A tyrosine ring, with a leucine and a pair of glycines just after it in the chain, marks this site on a VapC family toxin of a type II toxin-antitoxin system from Bacteroidota. The binder is a 63-residue miniprotein that meets it mainly with its first and third helices.

Target sequence: MGRVNYLLDTNAIIDYLGGRLPENGMLFLDEVVNNVPQISFVTHIELLSFKSTEKHESILKDFINDSVVHYIHASITEKTVDIRKTYAIKVPDAIIAATAIHHNLTLVTRNIKDFDKIPDLKLLNPHLI

Starting binder: MLKLPDRYKGLGSPEDVEALFSLFVHTQGLDPSREEENFQRFVAHLDAHPGRVAYIRRLLNAK

All structures and effects described here are computed predictions, judged at the binding interface, and none has been measured. Each variant makes a swap in the template, meaning the best binder so far, and is compared with it.

## Threonine 27

What does T27V do? In the binder's first helix, T27 lies against the target's G18 and hydrogen-bonds to its backbone.

The variant is predicted to bind more tightly and becomes the template. V27 gives up that hydrogen bond but rests on the target's G18 and R20, keeping a backbone bond to R20. Valine is threonine with a methyl in place of the hydroxyl, so this spot probably favors a compact nonpolar group.

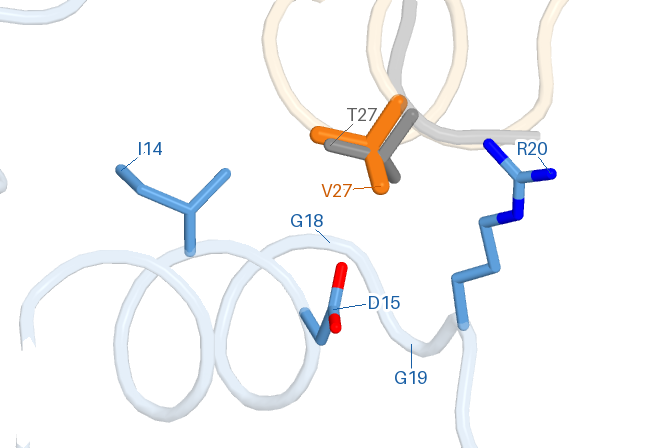
T27V near the target's I14, G18 and R20, with the old side chain in gray, the new one in orange and target residues in blue. Here and below, any dashes link polar atoms that lie close in one sampled model; a bond that most other predictions lack is treated as absent in the text.

## Arginine 58

How does R58Q fare? In the template, R58 of the third helix forms a salt bridge with the target's D66 and a hydrogen bond to the backbone of its V33.

The swap is predicted to be deleterious. Q58 only grazes the target's N34 and D66. Shorter and uncharged, glutamine apparently cannot replace either of arginine's interactions.

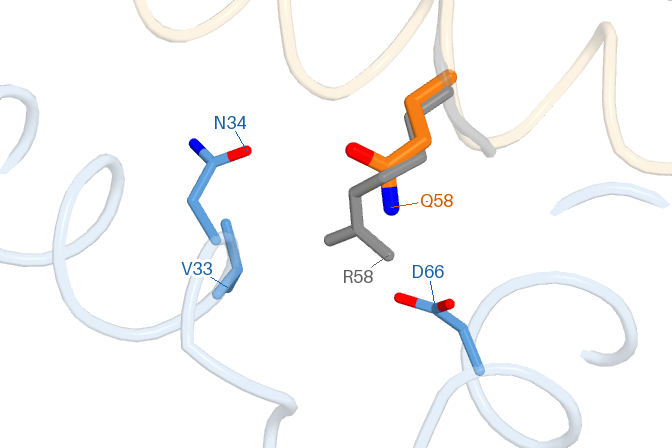
R58Q with the target's V33, N34 and D66.

## Valine 27

What follows from V27H? The template's valine sits against the target's G18 and R20.

This variant is predicted to bind far more weakly. H27 keeps the backbone bond to R20, but its side chain leaves both partners for the target's I14. The larger, polar ring probably fits poorly where valine lies close to the target's main chain.

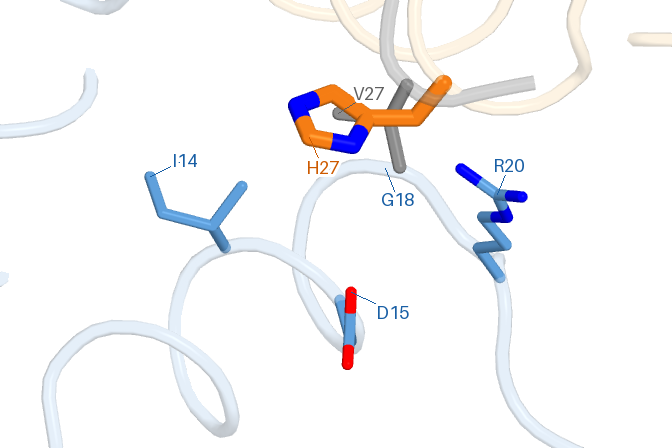
V27H beside the target's I14, G18 and R20.

## Alanine 48

Does A48G matter? A48, in the binder's second helix, only brushes the target's E23.

The swap is predicted to be neutral, and the template stays. G48 makes the same faint contact, which suggests that the methyl group adds little to the interface.

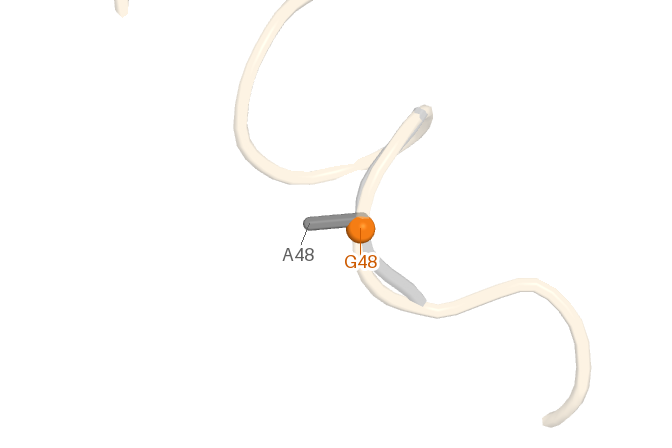
A48G, with no target residue close enough to be drawn.

## Glutamate 18

What happens with E18R? The binder's E18, in the first helix, forms a salt bridge with the target's K55.

The charge reversal is expected to reduce affinity. R18 finds no stable partner on the target. An attraction has gone and a positive charge now sits near a lysine, and either could contribute.

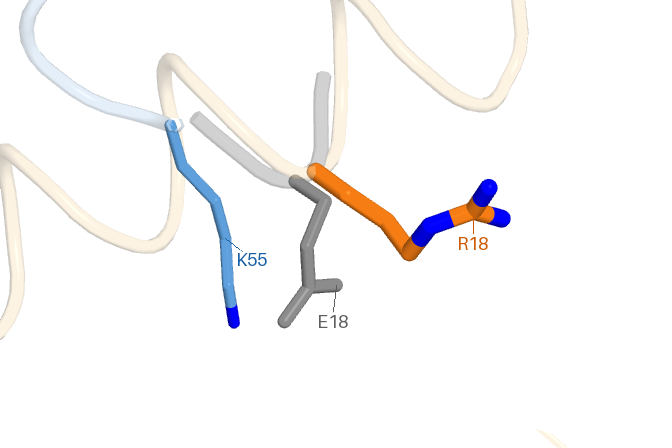
E18R and the target's K55.

## Tyrosine 55

What is the effect of Y55R? From the third helix, the binder's Y55 presses against the target's Y16, V33 and N34.

The variant scores far below the template. Its placement on the target is too uncertain to read contacts from. A flexible, charged chain is probably a poor substitute for a flat ring on this largely nonpolar patch.

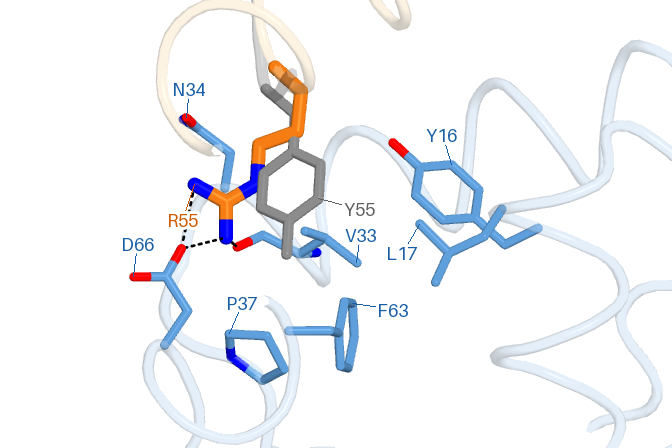
Y55R with the target's Y16, V33, N34 and neighboring residues.

## Serine 22

How does S22N compare? S22, in the binder's first helix, hydrogen-bonds to the target's H56.

The variant is predicted to bind more weakly. N22 loses that bond and leans on the target's K55 instead. The contacts alone do not establish why this exchange is unfavorable.

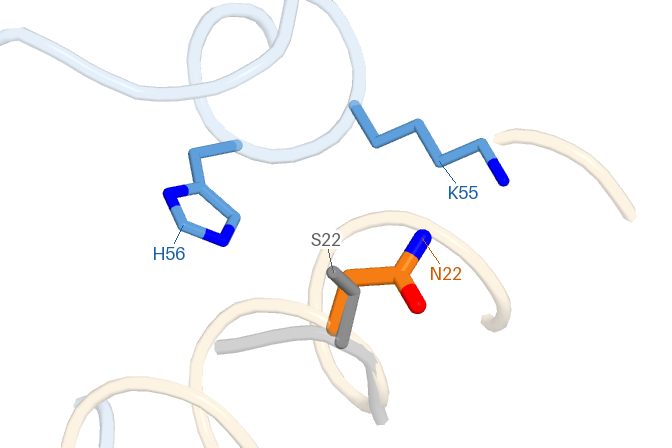
S22N beside the target's K55 and H56.

## Leucine 23

What comes of L23A? The first helix sets L23 against the target's L17 and H56, with a backbone hydrogen bond to H56.

The swap is expected to reduce affinity sharply, and no reliable arrangement of the complex emerges. Trimming leucine to a methyl group probably leaves a gap where nonpolar contact anchors the helix.

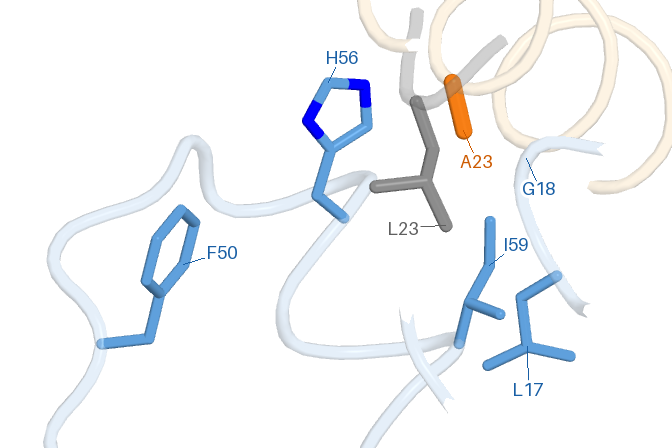
L23A among the target's L17, G18, F50, H56 and I59.

## Back to arginine 58

What about R58V? The binder's arginine reaches both the target's D66 and the backbone of its V33.

Valine is predicted to be harmful here, and it makes no lasting contact with the target. With both a polar and a nonpolar replacement scoring below arginine, the position seems to need length and positive charge.

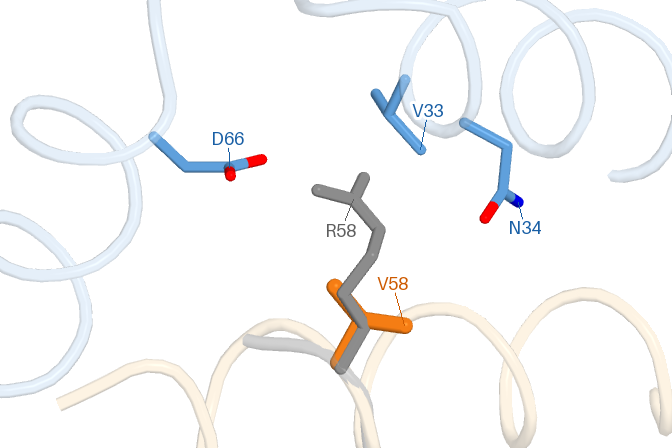
R58V with the target's V33, N34 and D66.

## Leucine 59

What does L59F change? L59, in the binder's third helix, rests against the target's D62 and D66.

The variant scores level with the template and is not carried forward. F59 keeps those contacts and also reaches the target's F63, while the binder's Y55 shifts from N34 to P37 on the target. There seems to be room for a ring, but extra contact brings no clear predicted gain.

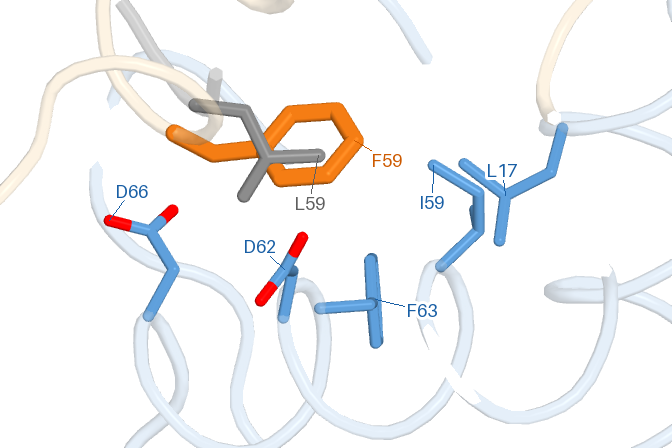
L59F near the target's D62, F63 and D66.

## Alanine 19

How does A19N turn out? In the template's first helix, A19 just skims the target's K55, H56, S58 and I59.

The swap is predicted to be beneficial, and this variant is the new template. N19 settles against the target's K55 and I59, and the binder's L23 now reaches I59 too, though its H49 loses a hydrogen bond to the target's E23. A longer side chain probably fills space that alanine leaves open.

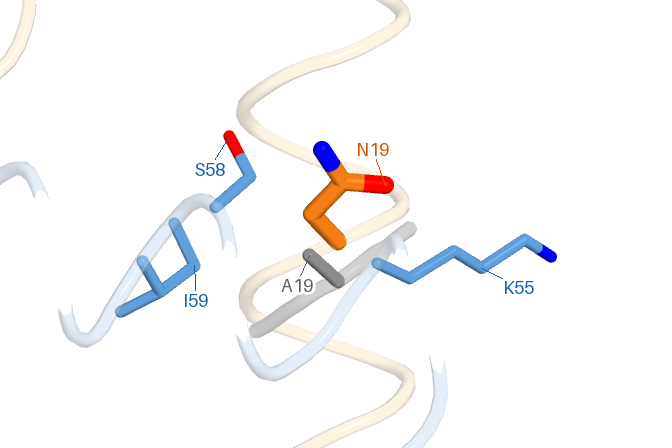
A19N with the target's K55, S58 and I59.

## Glycine 51

What does G51Y bring? G51, in the binder's third helix, makes a backbone hydrogen bond to the target's N34.

The variant scores below the template. Y51 keeps the bond and adds contact with the target's D30, while the binder's L23 loses touch with the target's I59. A bulky ring may nudge the binder out of position, though the contacts leave the cause uncertain.

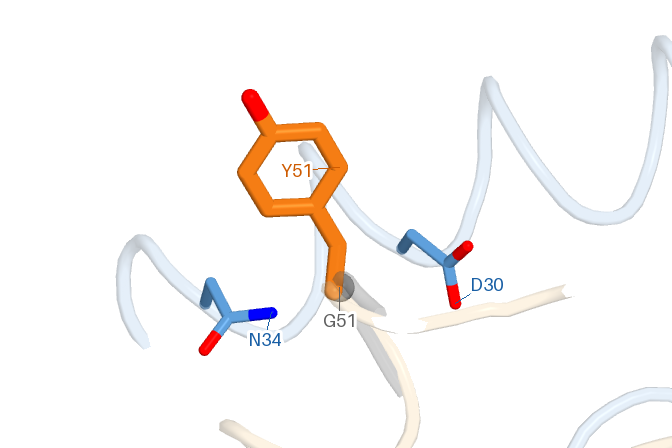
G51Y beside the target's D30 and N34.

## Serine 22 again

What happens with S22D? In this template, the binder's S22 hydrogen-bonds to the target's H56 through both side chain and backbone.

The swap is predicted to be harmless but no improvement, so serine stays. D22 preserves that bonding and lies against the target's K55 and H56, while the binder's L23 loses its backbone bond to H56. The changes may simply balance.

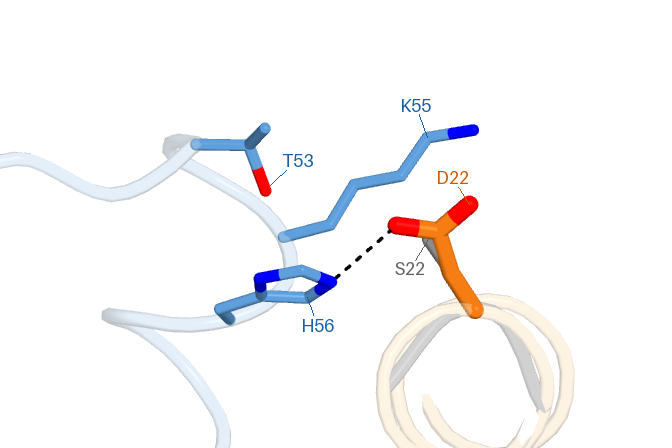
S22D with the target's T53, K55 and H56.

## Lysine 63

Does K63R make a difference? The binder's C-terminal K63 lies along the target's D62 and forms a salt bridge with it.

The variant is predicted to bind more weakly. R63 retains the salt bridge without the close packing, and the binder's L23 slips off the target's I59. These small changes do not clearly explain the result.

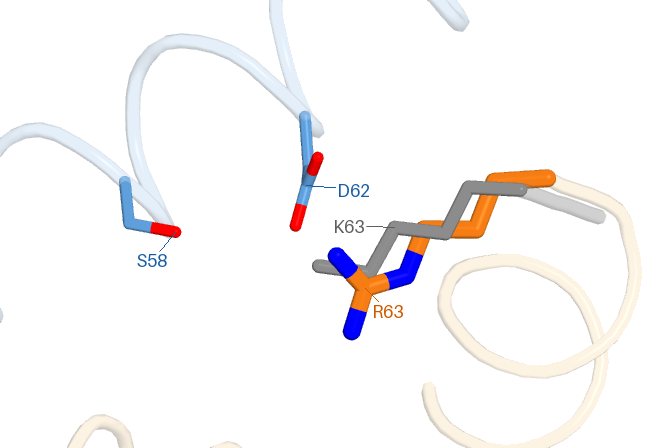
K63R near the target's S58 and D62.

## Glutamine 28

What is the effect of Q28E? From the binder's first helix, Q28 hydrogen-bonds to the target's backbone at G18 and G19.

The swap is predicted to be deleterious. E28 makes only glancing contact with the target's G19 and R20, and the binder's N19 and L23 both leave the target's I59. Glutamine's amide can donate hydrogen bonds to backbone carbonyls and a carboxylate cannot, which likely accounts for the loss.

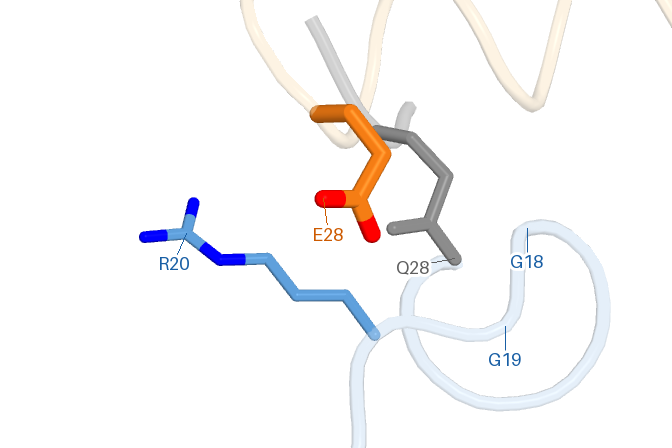
Q28E beside the target's G18, G19 and R20.

## Aspartate 16

How does D16H fare? The binder's D16, in the first helix, sits close to another negative charge, the target's D62.

Predicted affinity is about the same, and the template is unchanged. H16 removes the like-charge pairing and lightly touches the target's I59, but the binder's K63 loses its salt bridge with D62. Any relief from repulsion may be offset by that loss.

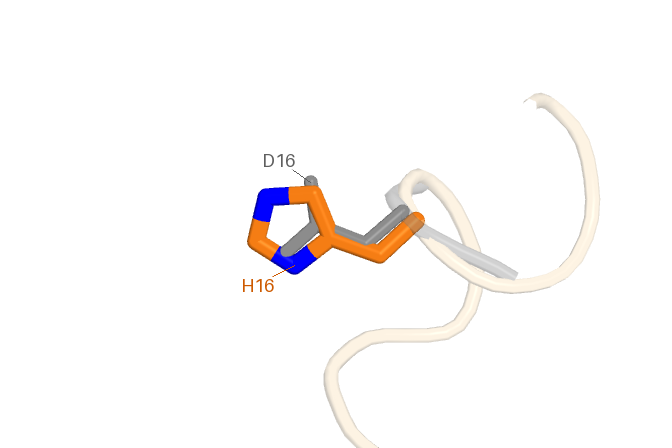
D16H, with no target residue near enough to be shown.

## Another swap at serine 22

What does S22L do? The binder's serine offers its hydroxyl and its backbone to the target's H56.

The swap is predicted to be neutral and is not kept. L22 retains the backbone bond, drops the side-chain bond and rests on the target's K55. The hydroxyl therefore seems dispensable in this template, so its loss is a doubtful explanation for S22N, which was made in an earlier one.

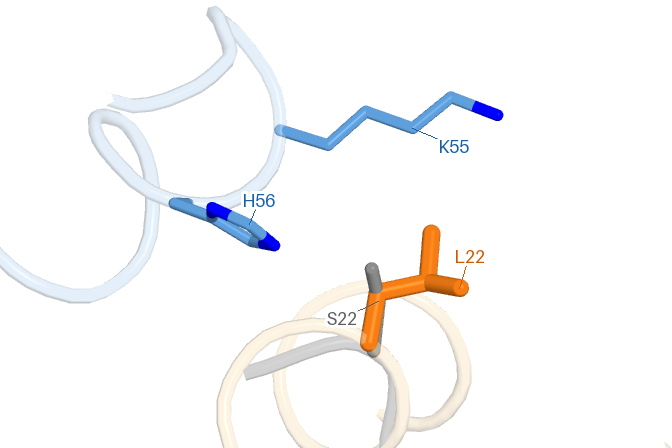
S22L with the target's K55 and H56.

## Asparagine 19

What follows from N19L? The template's N19 lies against the target's K55 and I59.

The variant scores about even with the template, which keeps asparagine. L19 still contacts the target's I59 but not its K55, and the binder's E18 loses its salt bridge. Since leucine and asparagine are similar in size, filling the space probably matters more here than polarity.

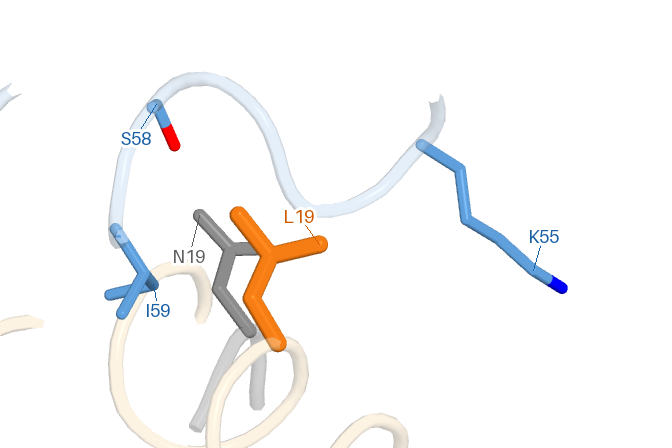
N19L beside the target's K55, S58 and I59.

## Arginine 52

What comes of R52F? In the binder's third helix, R52 lies across the target's Y16 and L17 and hydrogen-bonds to their backbone, while its own backbone bonds to the target's D30.

The variant is predicted to bind far more tightly and becomes the template. F52 gives up the side-chain hydrogen bonds, keeps the bond to D30 and nestles against the target's Y16, L17 and M26. The binder's H26 also gains contact with the target's F50. A ring probably suits these nonpolar neighbors better than a charged group that is costly to bury.

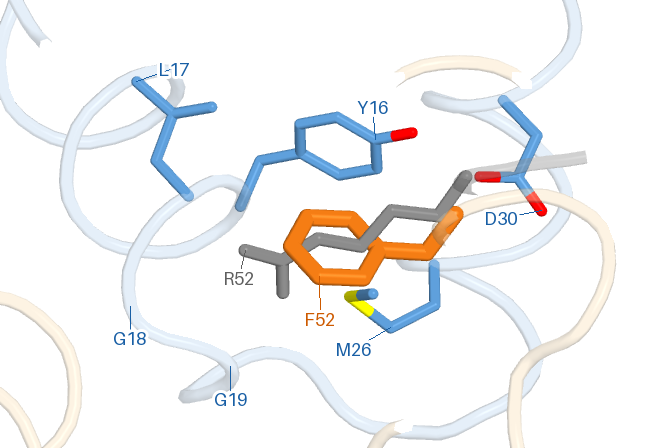
R52F with the target's Y16, L17, M26 and D30.

## The overall best design

The best design carries T27V+A19N+R52F. It scores far above the starting binder, and its interface is predicted with confidence.

Final binder: MLKLPDRYKGLGSPEDVENLFSLFVHVQGLDPSREEENFQRFVAHLDAHPGFVAYIRRLLNAK

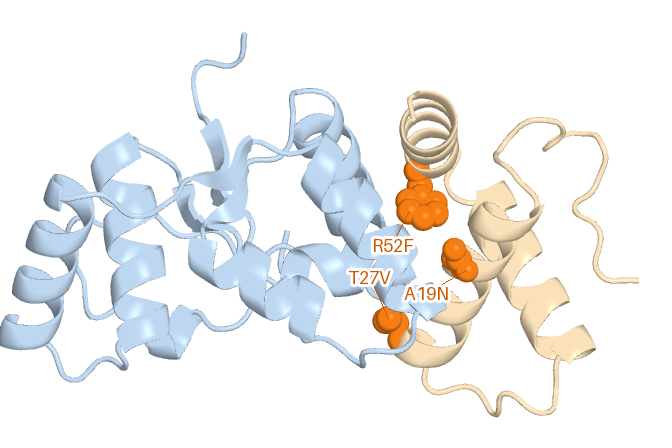
The whole final complex, with the target in pale blue, the binder in pale orange and the side chains that differ from the start as orange spheres.

## What this target wants

The predictions favor a nonpolar core around the target's Y16 and L17. The binder supplies it with phenylalanine at 52, also reaching the target's M26, tyrosine at 55 against the target's Y16 and V33, and leucine at 23 against its L17 and H56. Binder position 27 does best with a compact valine beside the target's G18, and position 19 with a medium-sized side chain, asparagine or leucine, against the target's I59.

Around this core, the predictions favor keeping the binder's Q28 for the target's backbone at G18 and G19, R58 for its D66, E18 near its K55, and K63 beside its D62. Binder positions 16, 48 and 59 tolerate the swaps tried, and 22 accepts aspartate or leucine, although asparagine scores lower in an earlier template.

The changes predicted to cost most are shrinking the binder's L23, putting arginine in place of its Y55, and placing histidine at 27. The predictions also disfavor a bulky ring at binder position 51, a positive charge at 18, a negative charge at 28, a short uncharged side chain at 58 and arginine at 63.